# Minibinder edits at the surface of an Acidovorax Omp19 domain protein

The target is an alkaline proteinase inhibitor/outer membrane lipoprotein Omp19 domain-containing protein from an unclassified Acidovorax.

Target sequence: MPASRLAAQWEGPALVGQLQLRLIVLDAERGAVAAALTVGSPQCSGGLDSLGQWQRGILVLKPYRPEPDAAACEVQVRVDADGRRAWVSETGCGAYRGAACVFEGQLQAR

Starting binder sequence: NKKKFSNKELKSFLEKLLKKYYKKKGKSEKEIDEIVSKLMKEFDKIAKSSKNKEGSQFQMVIEFLIKLQEDEEIDDEVVEEIIKFLLNYEKLNQ

Computed backbone of the complex, before any changes:
Amino acid sequence: MPASRLAAQWEGPALVGQLQLRLIVLDAERGAVAAALTVGSPQCSGGLDSLGQWQRGILVLKPYRPEPDAAACEVQVRVDADGRRAWVSETGCGAYRGAACVFEGQLQAR
Amino acid sequence: NKKKFSNKELKSFLEKLLKKYYKKKGKSEKEIDEIVSKLMKEFDKIAKSSKNKEGSQFQMVIEFLIKLQEDEEIDDEVVEEIIKFLLNYEKLNQ
Repeated sequence: MPASRLAAQWEGPALVGQLQLRLIVLDAERGAVAAALTVGSPQCSGGLDSLGQWQRGILVLKPYRPEPDAAACEVQVRVDADGRRAWVSETGCGAYRGAACVFEGQLQAR
Repeated sequence: NKKKFSNKELKSFLEKLLKKYYKKKGKSEKEIDEIVSKLMKEFDKIAKSSKNKEGSQFQMVIEFLIKLQEDEEIDDEVVEEIIKFLLNYEKLNQ
């Protein structure tokens, strides 16, 4: 599925709270994307302002402005074949959210 | 030491860039003023909403570009130039 078919707005349940993803395609041929990902509940919030790379159904997000001395943060957004649902997981993103929530869960295209 | 554009500075940059873009597309000065004024009002709405949601300037720009693409036909070059400007801001302040 080409990057040009990616929905711009996504939302759905996180493990704790709600996820929201907004993205814009920068270069469809290269799969370059800019994205803002948030997670939120009454007790915890987080946000990732990111550059992304789309390839073969997976959008890999990395902070465009990494926090100094923070672990490398990567979020994977695995999009299903029809582009309607996605699954989100993260590695090393603790500097971008509270401890009680994670960038993990499901998204649906709006 | 992280420095940001103020929302006024960001708005001014977006306004200037969009006027340049529409001039290249052959729009008259009057048409440019009307279109860009409307778009800057949309930016103001997004910026006001972001204060209530603790959004970042990056997130505000993404929301603005999504709205712009829904309402206007713009080239990917304009989208990319706006994002490149935000990305290069840190380099200018190092």

All structures and binding outcomes here are in silico predictions, not measurements.

## Binder helix 3 and the target's strands

Candidate 1 makes the edits Ser56Arg and Phe58Asp in the starting binder, the initial running best. Ser56, in a loop, hydrogen-bonds to target Asp49, while Phe58, in helix 3, rests against target Asp49 and Tyr64. Swap in both edits and the predicted result is a much weaker binder. It has no reliable placement on the target, so its contacts are unknown. Aspartate probably sacrifices aromatic packing and repels target Asp49, though the arginine may also contribute.

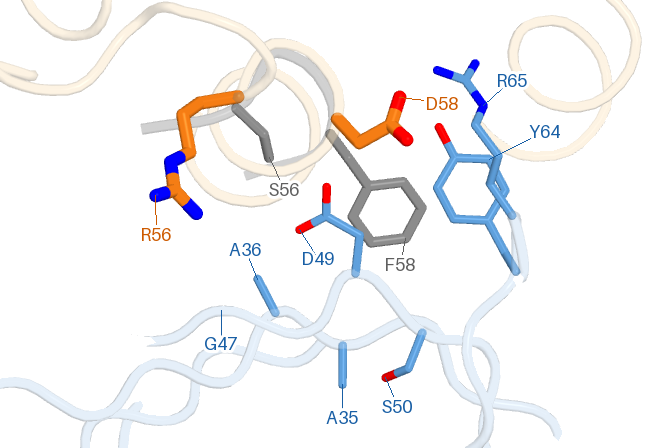
Phe58Asp and Ser56Arg laid onto the earlier design's pose near target Asp49 and Tyr64, with old side chains gray, new ones orange and target residues blue. Here and below, any dashes link polar atoms that lie close in one sampled model; the discussion ignores those that don't recur across predictions.

Candidate 2 carries Ile62Phe alone. This helix 3 isoleucine sits against target Arg22, Leu23 and Ala34, all in strands. If the edit is applied, binding is expected to drop sharply. The binding geometry becomes uncertain, suggesting that a rigid ring does not fit the space isoleucine fills.

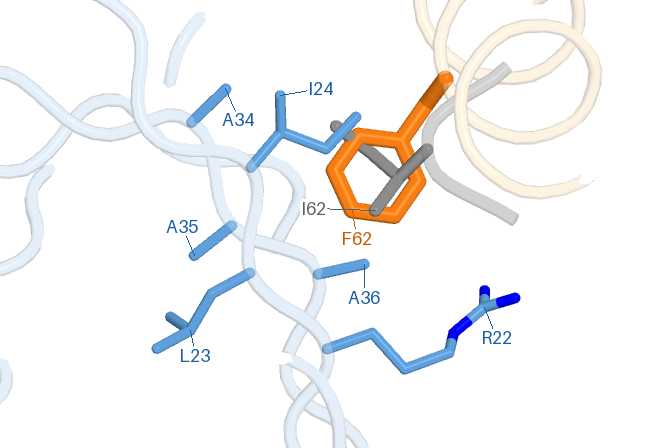
Ile62Phe beside target Arg22, Leu23, Ile24 and Ala34.

Candidate 3 combines Gln59Lys and Ile66Ala in helix 3. Gln59 touches target Ala36, and Ile66 touches target Ala8 and Gln9. The binder with this pair is a far weaker predicted hit than the running best. No dependable complex emerges. Alanine removes hydrophobic surface and lysine brings positive charge toward target Arg22, so either could be responsible.

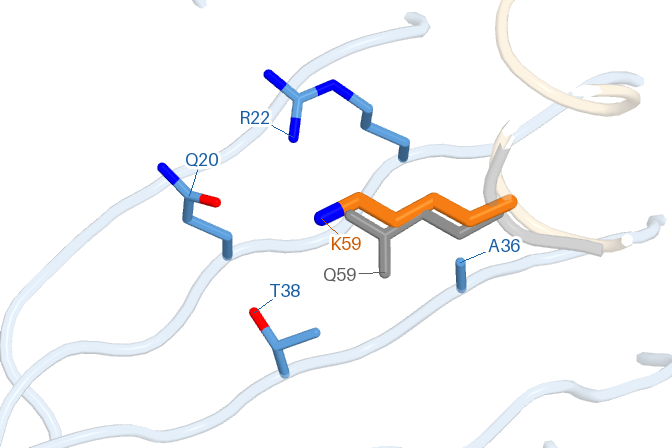
Gln59Lys near target Arg22 and Ala36.

Candidate 4 introduces Gln59Phe, Val79Thr and Glu90Lys. Gln59 meets target Ala36, Val79 in helix 4 meets target Ile24, and loop residue Glu90 forms a salt bridge with target Arg65. The computed outcome is a less stable complex. Phe59 only grazes target Ala36 and Asp49, and neither Thr79 nor Lys90 holds a contact. Binder Glu63 and Leu65 also lose packing against target Arg22 and Ile24, respectively. Lost hydrophobic contact and the charge reversal plausibly share the cost.

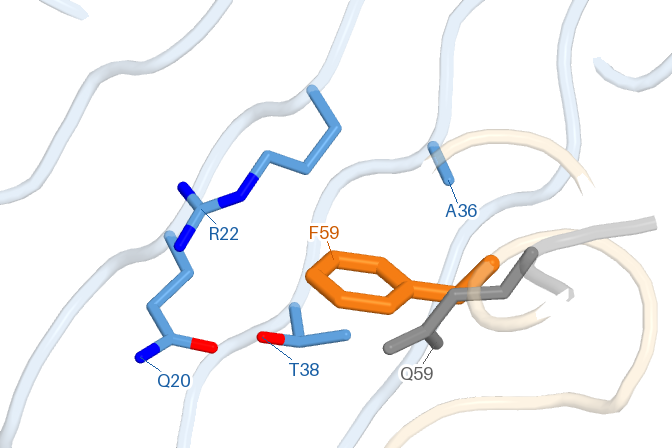
Gln59Phe near target Gln20, Arg22, Ala36 and Thr38.

Candidate 5 pairs Ile62Leu with Ile66Pro. The first isoleucine lies against target Arg22, Leu23 and Ala34, the second against target Ala8 and Gln9. With both edits in place, predicted binding falls steeply. The binder's position is left unresolved. Proline lacks the backbone amide hydrogen that a helix needs and may distort helix 3, but the leucine cannot be excluded as a cause.

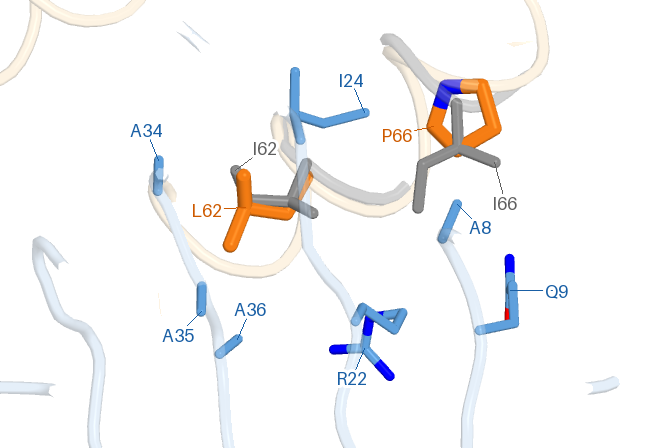
Ile62Leu and Ile66Pro facing target Ala8, Gln9, Arg22 and Ala34.

## Helices 3 and 4 around target Ile24, Leu26 and Tyr64

Candidate 6 makes the edits Gln59Tyr and Ile83Leu. Gln59 contacts target Ala36, while Ile83 in helix 4 spans target Leu26 and Ala34. Swapping these in gives a weaker binder in the prediction. Tyr59 hydrogen-bonds to target Gln20 and lies against target Arg22, Ala36 and Thr38. However, Leu83 retains only target Leu26, and binder Val79 loses target Ile24. Poorer packing by helix 4 may outweigh the tyrosine's added contacts.

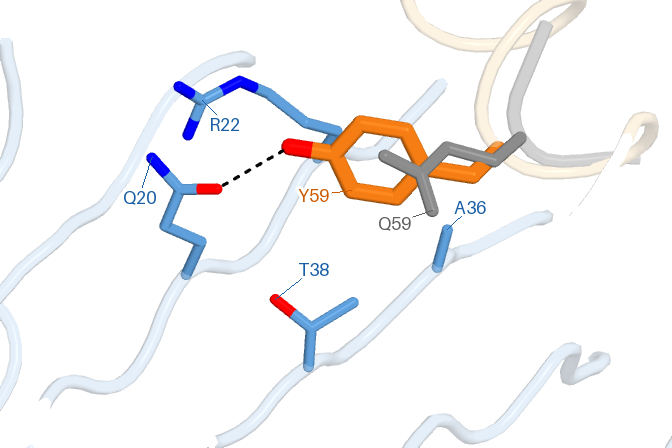
Gln59Tyr among target Gln20, Arg22, Ala36 and Thr38.

Candidate 7 carries only Leu87Ile, at a helix 4 position touching target Leu51 and Tyr64. If this edit is applied, predicted binding goes up, and the candidate becomes the running best. Ile87 keeps the same partners. Elsewhere, binder Ile62 gains target Ala35 and binder Glu80 reaches target Leu26, while binder Leu65 loosens from target Ile24. Branching nearer the backbone may seat the helices differently, although the contacts offer no clear explanation.

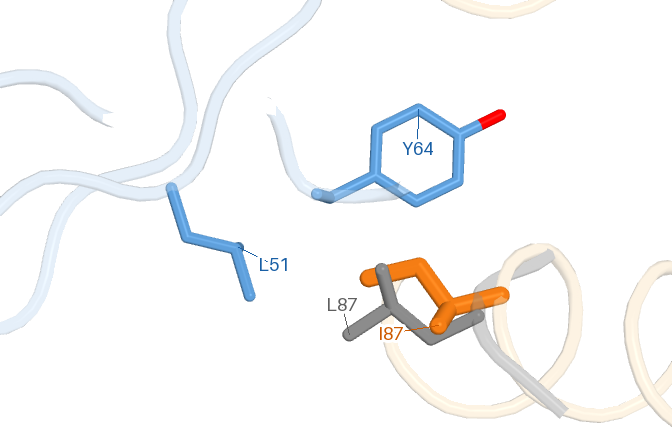
Leu87Ile against target Leu51 and Tyr64.

Candidate 8 places Gln59Phe, Leu65Lys and Glu70Asn in helix 3. Gln59 rests on target Ala36, Leu65 brushes target Ile24, and Glu70 brushes target Gln9. This binder is a far weaker computed hit than the running best. Its docking is too uncertain to assign contacts. A charged lysine seems ill suited to the nonpolar target Ile24, and the ring at binder position 59 may add to the cost.

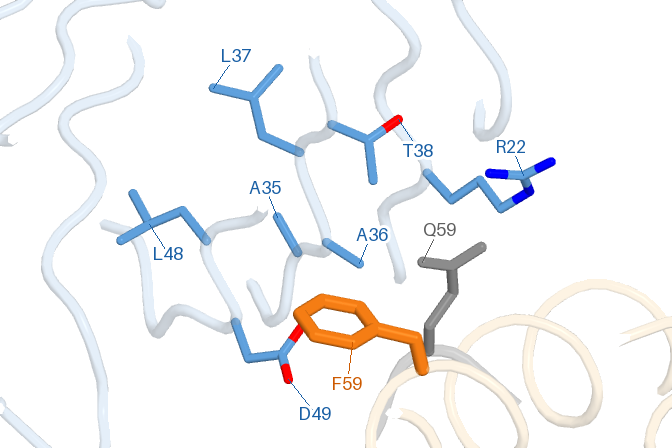
Gln59Phe laid onto the earlier design's pose near target Arg22, Ala36 and Asp49.

Candidate 9 has the single edit Phe58Lys. In the running best, this ring covers target Asp49, Ser50 and Tyr64. The edit is predicted to destabilize the complex greatly. No convincing binding arrangement remains, even though lysine could in principle pair with target Asp49. Together with the earlier aspartate, this suggests that the site needs a broad nonpolar surface more than a charge of either sign.

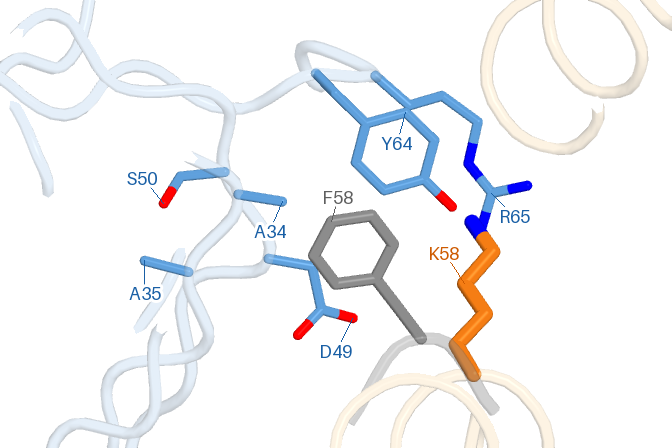
Phe58Lys laid onto the earlier design's pose beside target Asp49, Ser50 and Tyr64.

Candidate 10 combines Lys3Arg and Leu65Phe. Lys3, in a loop, has no lasting target contact, and Leu65 only skims target Ile24. With these edits in place, modelled binding falls. Arg3 remains unengaged, and Phe65 makes fuller contact with target Ile24, but binder Gln69 loses that same residue. The ring may displace its neighbor, yet binder Ile62 and Ile66 gain contacts, so the decline is not readily explained.

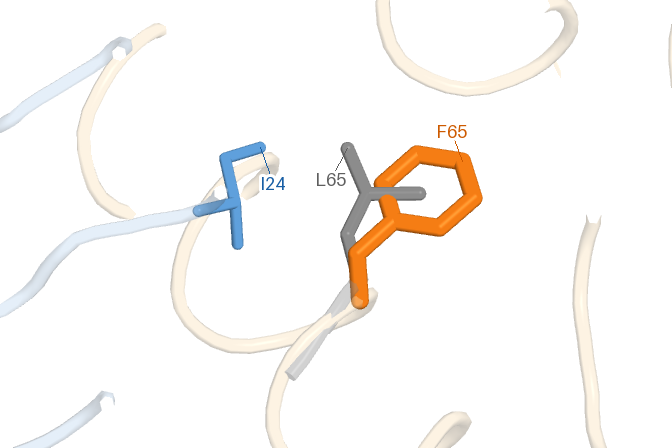
Leu65Phe next to target Ile24.

Candidate 11 brings Glu80Ser and Ile83Met to helix 4. Glu80 touches target Leu26 and forms a salt bridge with target Arg30, but also lies near the like-charged target Asp27. Ile83 contacts target Leu26 and Ala34. Swap in the pair and the binder is predicted to be stronger, making it the running best. Ser80 still touches target Leu26 and hydrogen-bonds to the backbone of target Val25. Met83 adds target Ile24, which binder Ile62 and Leu65 now also engage. Relieved repulsion, the new hydrogen bond and methionine's flexible reach could each help.

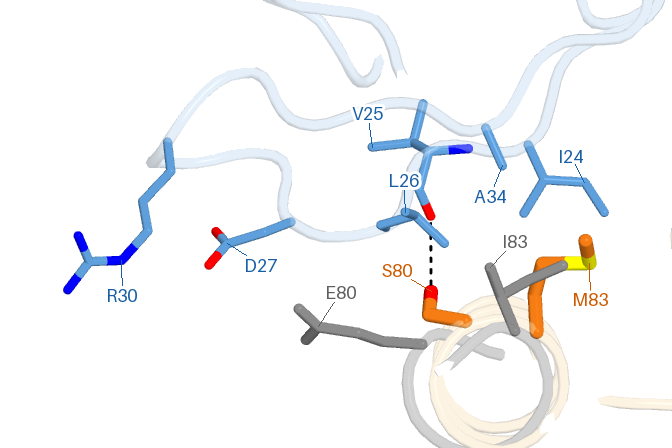
Glu80Ser and Ile83Met beside target Ile24, Val25, Leu26, Asp27, Arg30 and Ala34.

## The interface rim and the target's Ala8 loop

Candidate 12 carries Tyr89Arg, at a binder loop position with no persistent target contact. If it is applied, binding is expected to stay about flat, and the running best is retained. Arg89 is likewise unengaged, which probably explains the tolerance. Contacts shift elsewhere, with binder Phe58 gaining target Ala36 and binder Ser80 losing its hydrogen bond to target Val25.

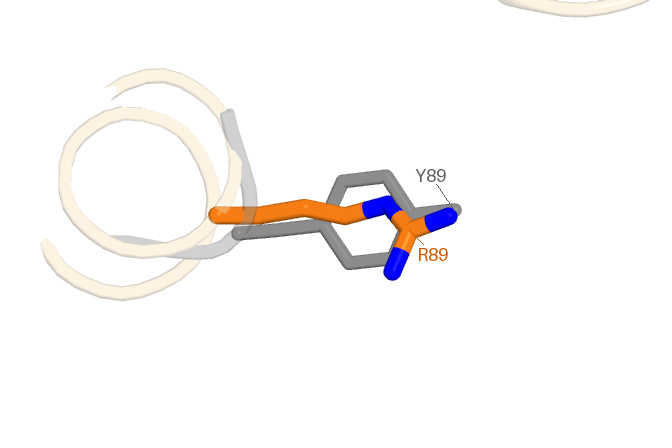
Tyr89Arg, with no target residue close enough to be drawn.

Candidate 13 introduces Ser49Glu, Ile66Leu and Asp76Glu. Binder Ser49 in helix 2 and Asp76 in helix 4 hold no steady contacts, whereas Ile66 now meets target Ala8, Gln9 and Arg22. The binder with these edits is a stronger predicted hit and becomes the running best. Leu66 trades target Gln9 for the nonpolar target Ile24, and binder Lys4 and Glu90 gain contacts with target Arg65. Leucine may fit this patch better. Neither new glutamate engages the target, but both could favor helix formation, so the credit cannot be assigned.

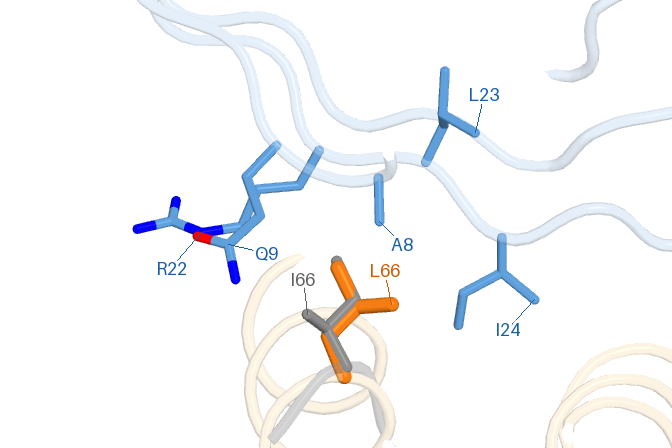
Ile66Leu among target Ala8, Gln9, Arg22 and Ile24.

## The hydrophobic center and the target's Arg65 loop

Candidate 14 pairs Ile62Arg with Leu65Ala. Ile62 now nestles among target Arg22, Ile24, Ala34 and Ala35, and Leu65 leans on target Ile24. The predicted outcome is a severely destabilized complex. The binder cannot be placed with confidence. Arginine would put charge into a largely nonpolar site beside target Arg22, while alanine would uncover part of target Ile24, and both changes are likely to be costly.

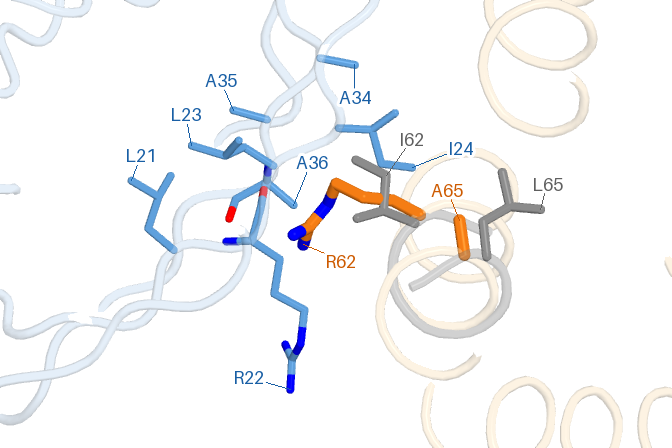
Ile62Arg and Leu65Ala laid onto the earlier design's pose near target Arg22, Ile24, Ala34 and Ala35.

Candidate 15 combines Ser56Tyr, Met83Tyr and Glu90Ser. Ser56 hydrogen-bonds to target Asp49, Met83 covers target Ile24, Leu26 and Ala34, and Glu90 makes a backbone hydrogen bond with target Arg65. With all three in place, computed binding plunges. No trustworthy orientation is found. Tyrosine may be too bulky at either site, and serine removes a negative charge near target Arg65, but these effects are not separable.

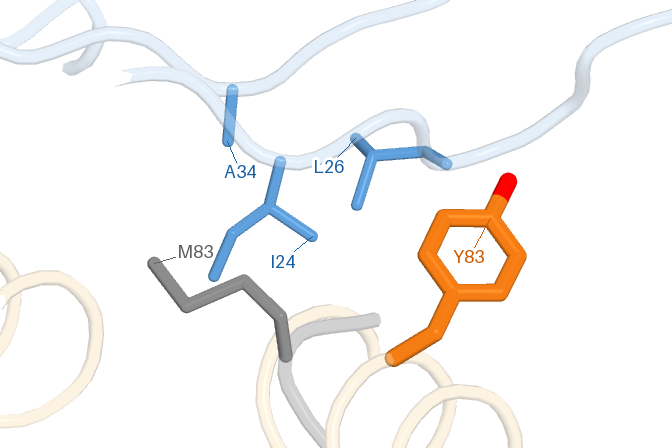
Met83Tyr laid onto the earlier design's pose beside target Ile24, Leu26 and Ala34.

Candidate 16 carries Met83Leu alone, replacing the side chain that bridges target Ile24, Leu26 and Ala34. Swap it in and the binder ends up weaker in the prediction. Leu83 keeps those partners, and binder Glu90 gains a salt bridge with target Arg65. However, binder Ile87 loses target Leu51, and binder Gln59 loses a hydrogen bond to target Asp49. Leucine's forked end may shift the helices, consistent with the decline in candidate 6, which also has Leu83.

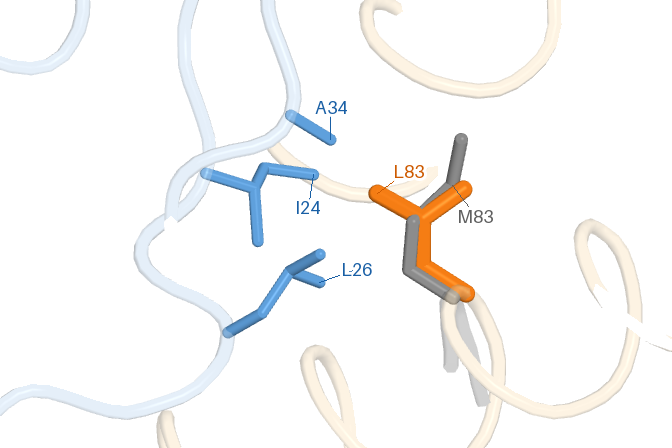
Met83Leu against target Ile24, Leu26 and Ala34.

Candidate 17 makes the edits Ile62Leu and Lys84Leu. Ile62 contacts target Arg22, Ile24, Ala34 and Ala35. Lys84, in helix 4, lies against target Leu26 and hydrogen-bonds to its backbone. If both are applied, predicted binding goes down sharply. Leu62 loses target Ala34, and Leu84 still touches target Leu26 but has no side-chain donor for the hydrogen bond. Either loss could matter, though every candidate replacing Ile62 fares much worse, suggesting a strict shape requirement there.

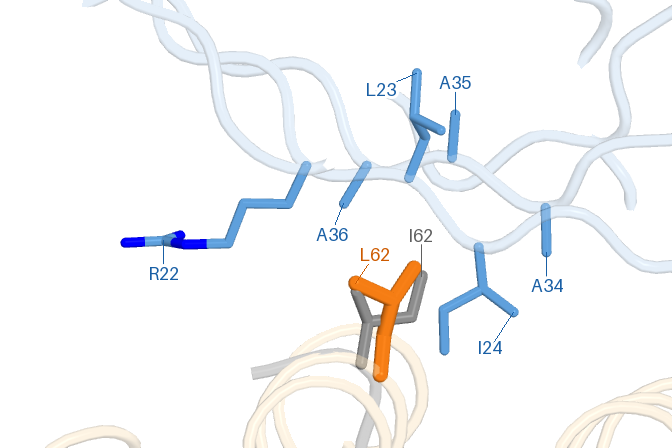
Ile62Leu among target Arg22, Ile24, Ala34 and Ala35.

Candidate 18 introduces Lys45Arg, Gln59Ser and Gln94Asp. Lys45 in helix 2 has no stable target contact. Gln59 touches target Ala36 and hydrogen-bonds to target Asp49, and the C-terminal Gln94 rests against target Arg65. This binder is a stronger computed hit and becomes the running best. Arg45 stays unengaged, Ser59 makes only glancing contact with target Ala36 and Asp49, and Asp94 adds a salt bridge with target Arg65. Binder Ile87 and Glu90 lose backbone hydrogen bonds to target Tyr64 and Arg65, respectively. The new charge pair and reduced bulk at position 59 are plausible contributors, though neither is tested alone.

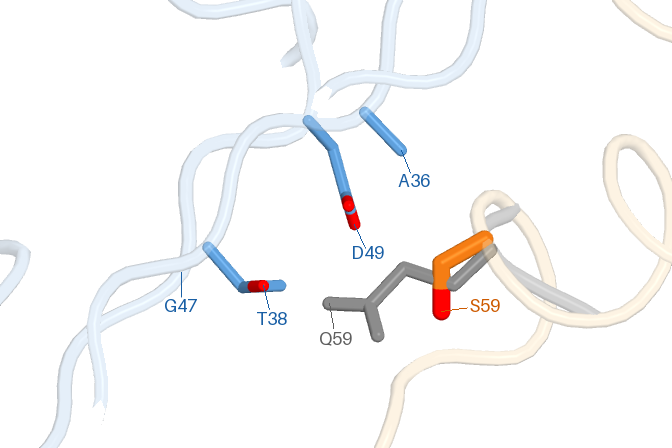
Gln59Ser near target Ala36, Thr38 and Asp49.

## The interface as a whole

Candidate 18 is the overall best, with a confidently modelled interface and far stronger predicted binding than the start. It carries Lys45Arg, Ser49Glu, Gln59Ser, Ile66Leu, Asp76Glu, Glu80Ser, Ile83Met, Leu87Ile and Gln94Asp.

Final binder sequence: NKKKFSNKELKSFLEKLLKKYYKKKGKSEKEIDEIVSKLMKEFDRIAKESKNKEGSQFSMVIEFLLKLQEDEEIDEEVVSEIMKFLINYEKLND

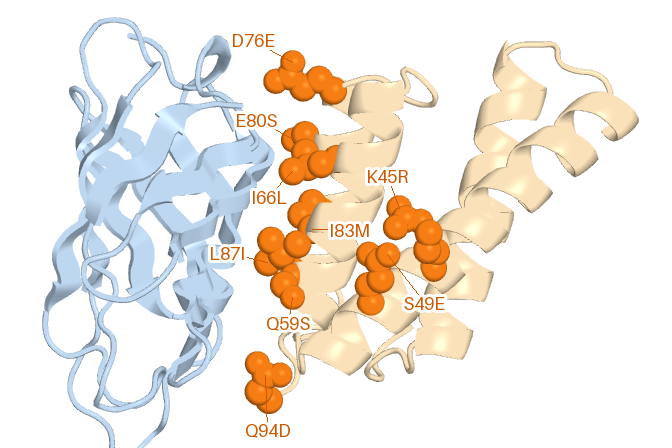
The whole final complex, with the target pale blue, the binder pale orange and side chains that differ from the start shown as orange spheres.

The predictions favor closely fitted aliphatic side chains over target Ile24, Leu26 and Ala34. Binder Ile62 and Met83 form the center, supported by Leu65, Leu66 and Val79. Binder Ile87 extends the patch to target Leu51 and Tyr64, and Phe58 supplies an aromatic face against target Asp49 and Tyr64.

Around this patch, the favored design uses polar side chains. Binder Ser80 and Lys84 hydrogen-bond to the backbone of target Val25 and Leu26, and binder Ser56 to target Asp49. Acidic binder residues Glu63 and Asp94 pair with target Arg22 and Arg65, respectively.

The clearest changes to avoid, from single edits, are lysine at binder position 58, phenylalanine at 62 and leucine in place of Met83. Combined edits also caution against other replacements of Ile62 or Leu65, rings or lysine at 59, alanine or proline at 66, and loss of the hydrogen-bond donor at 84.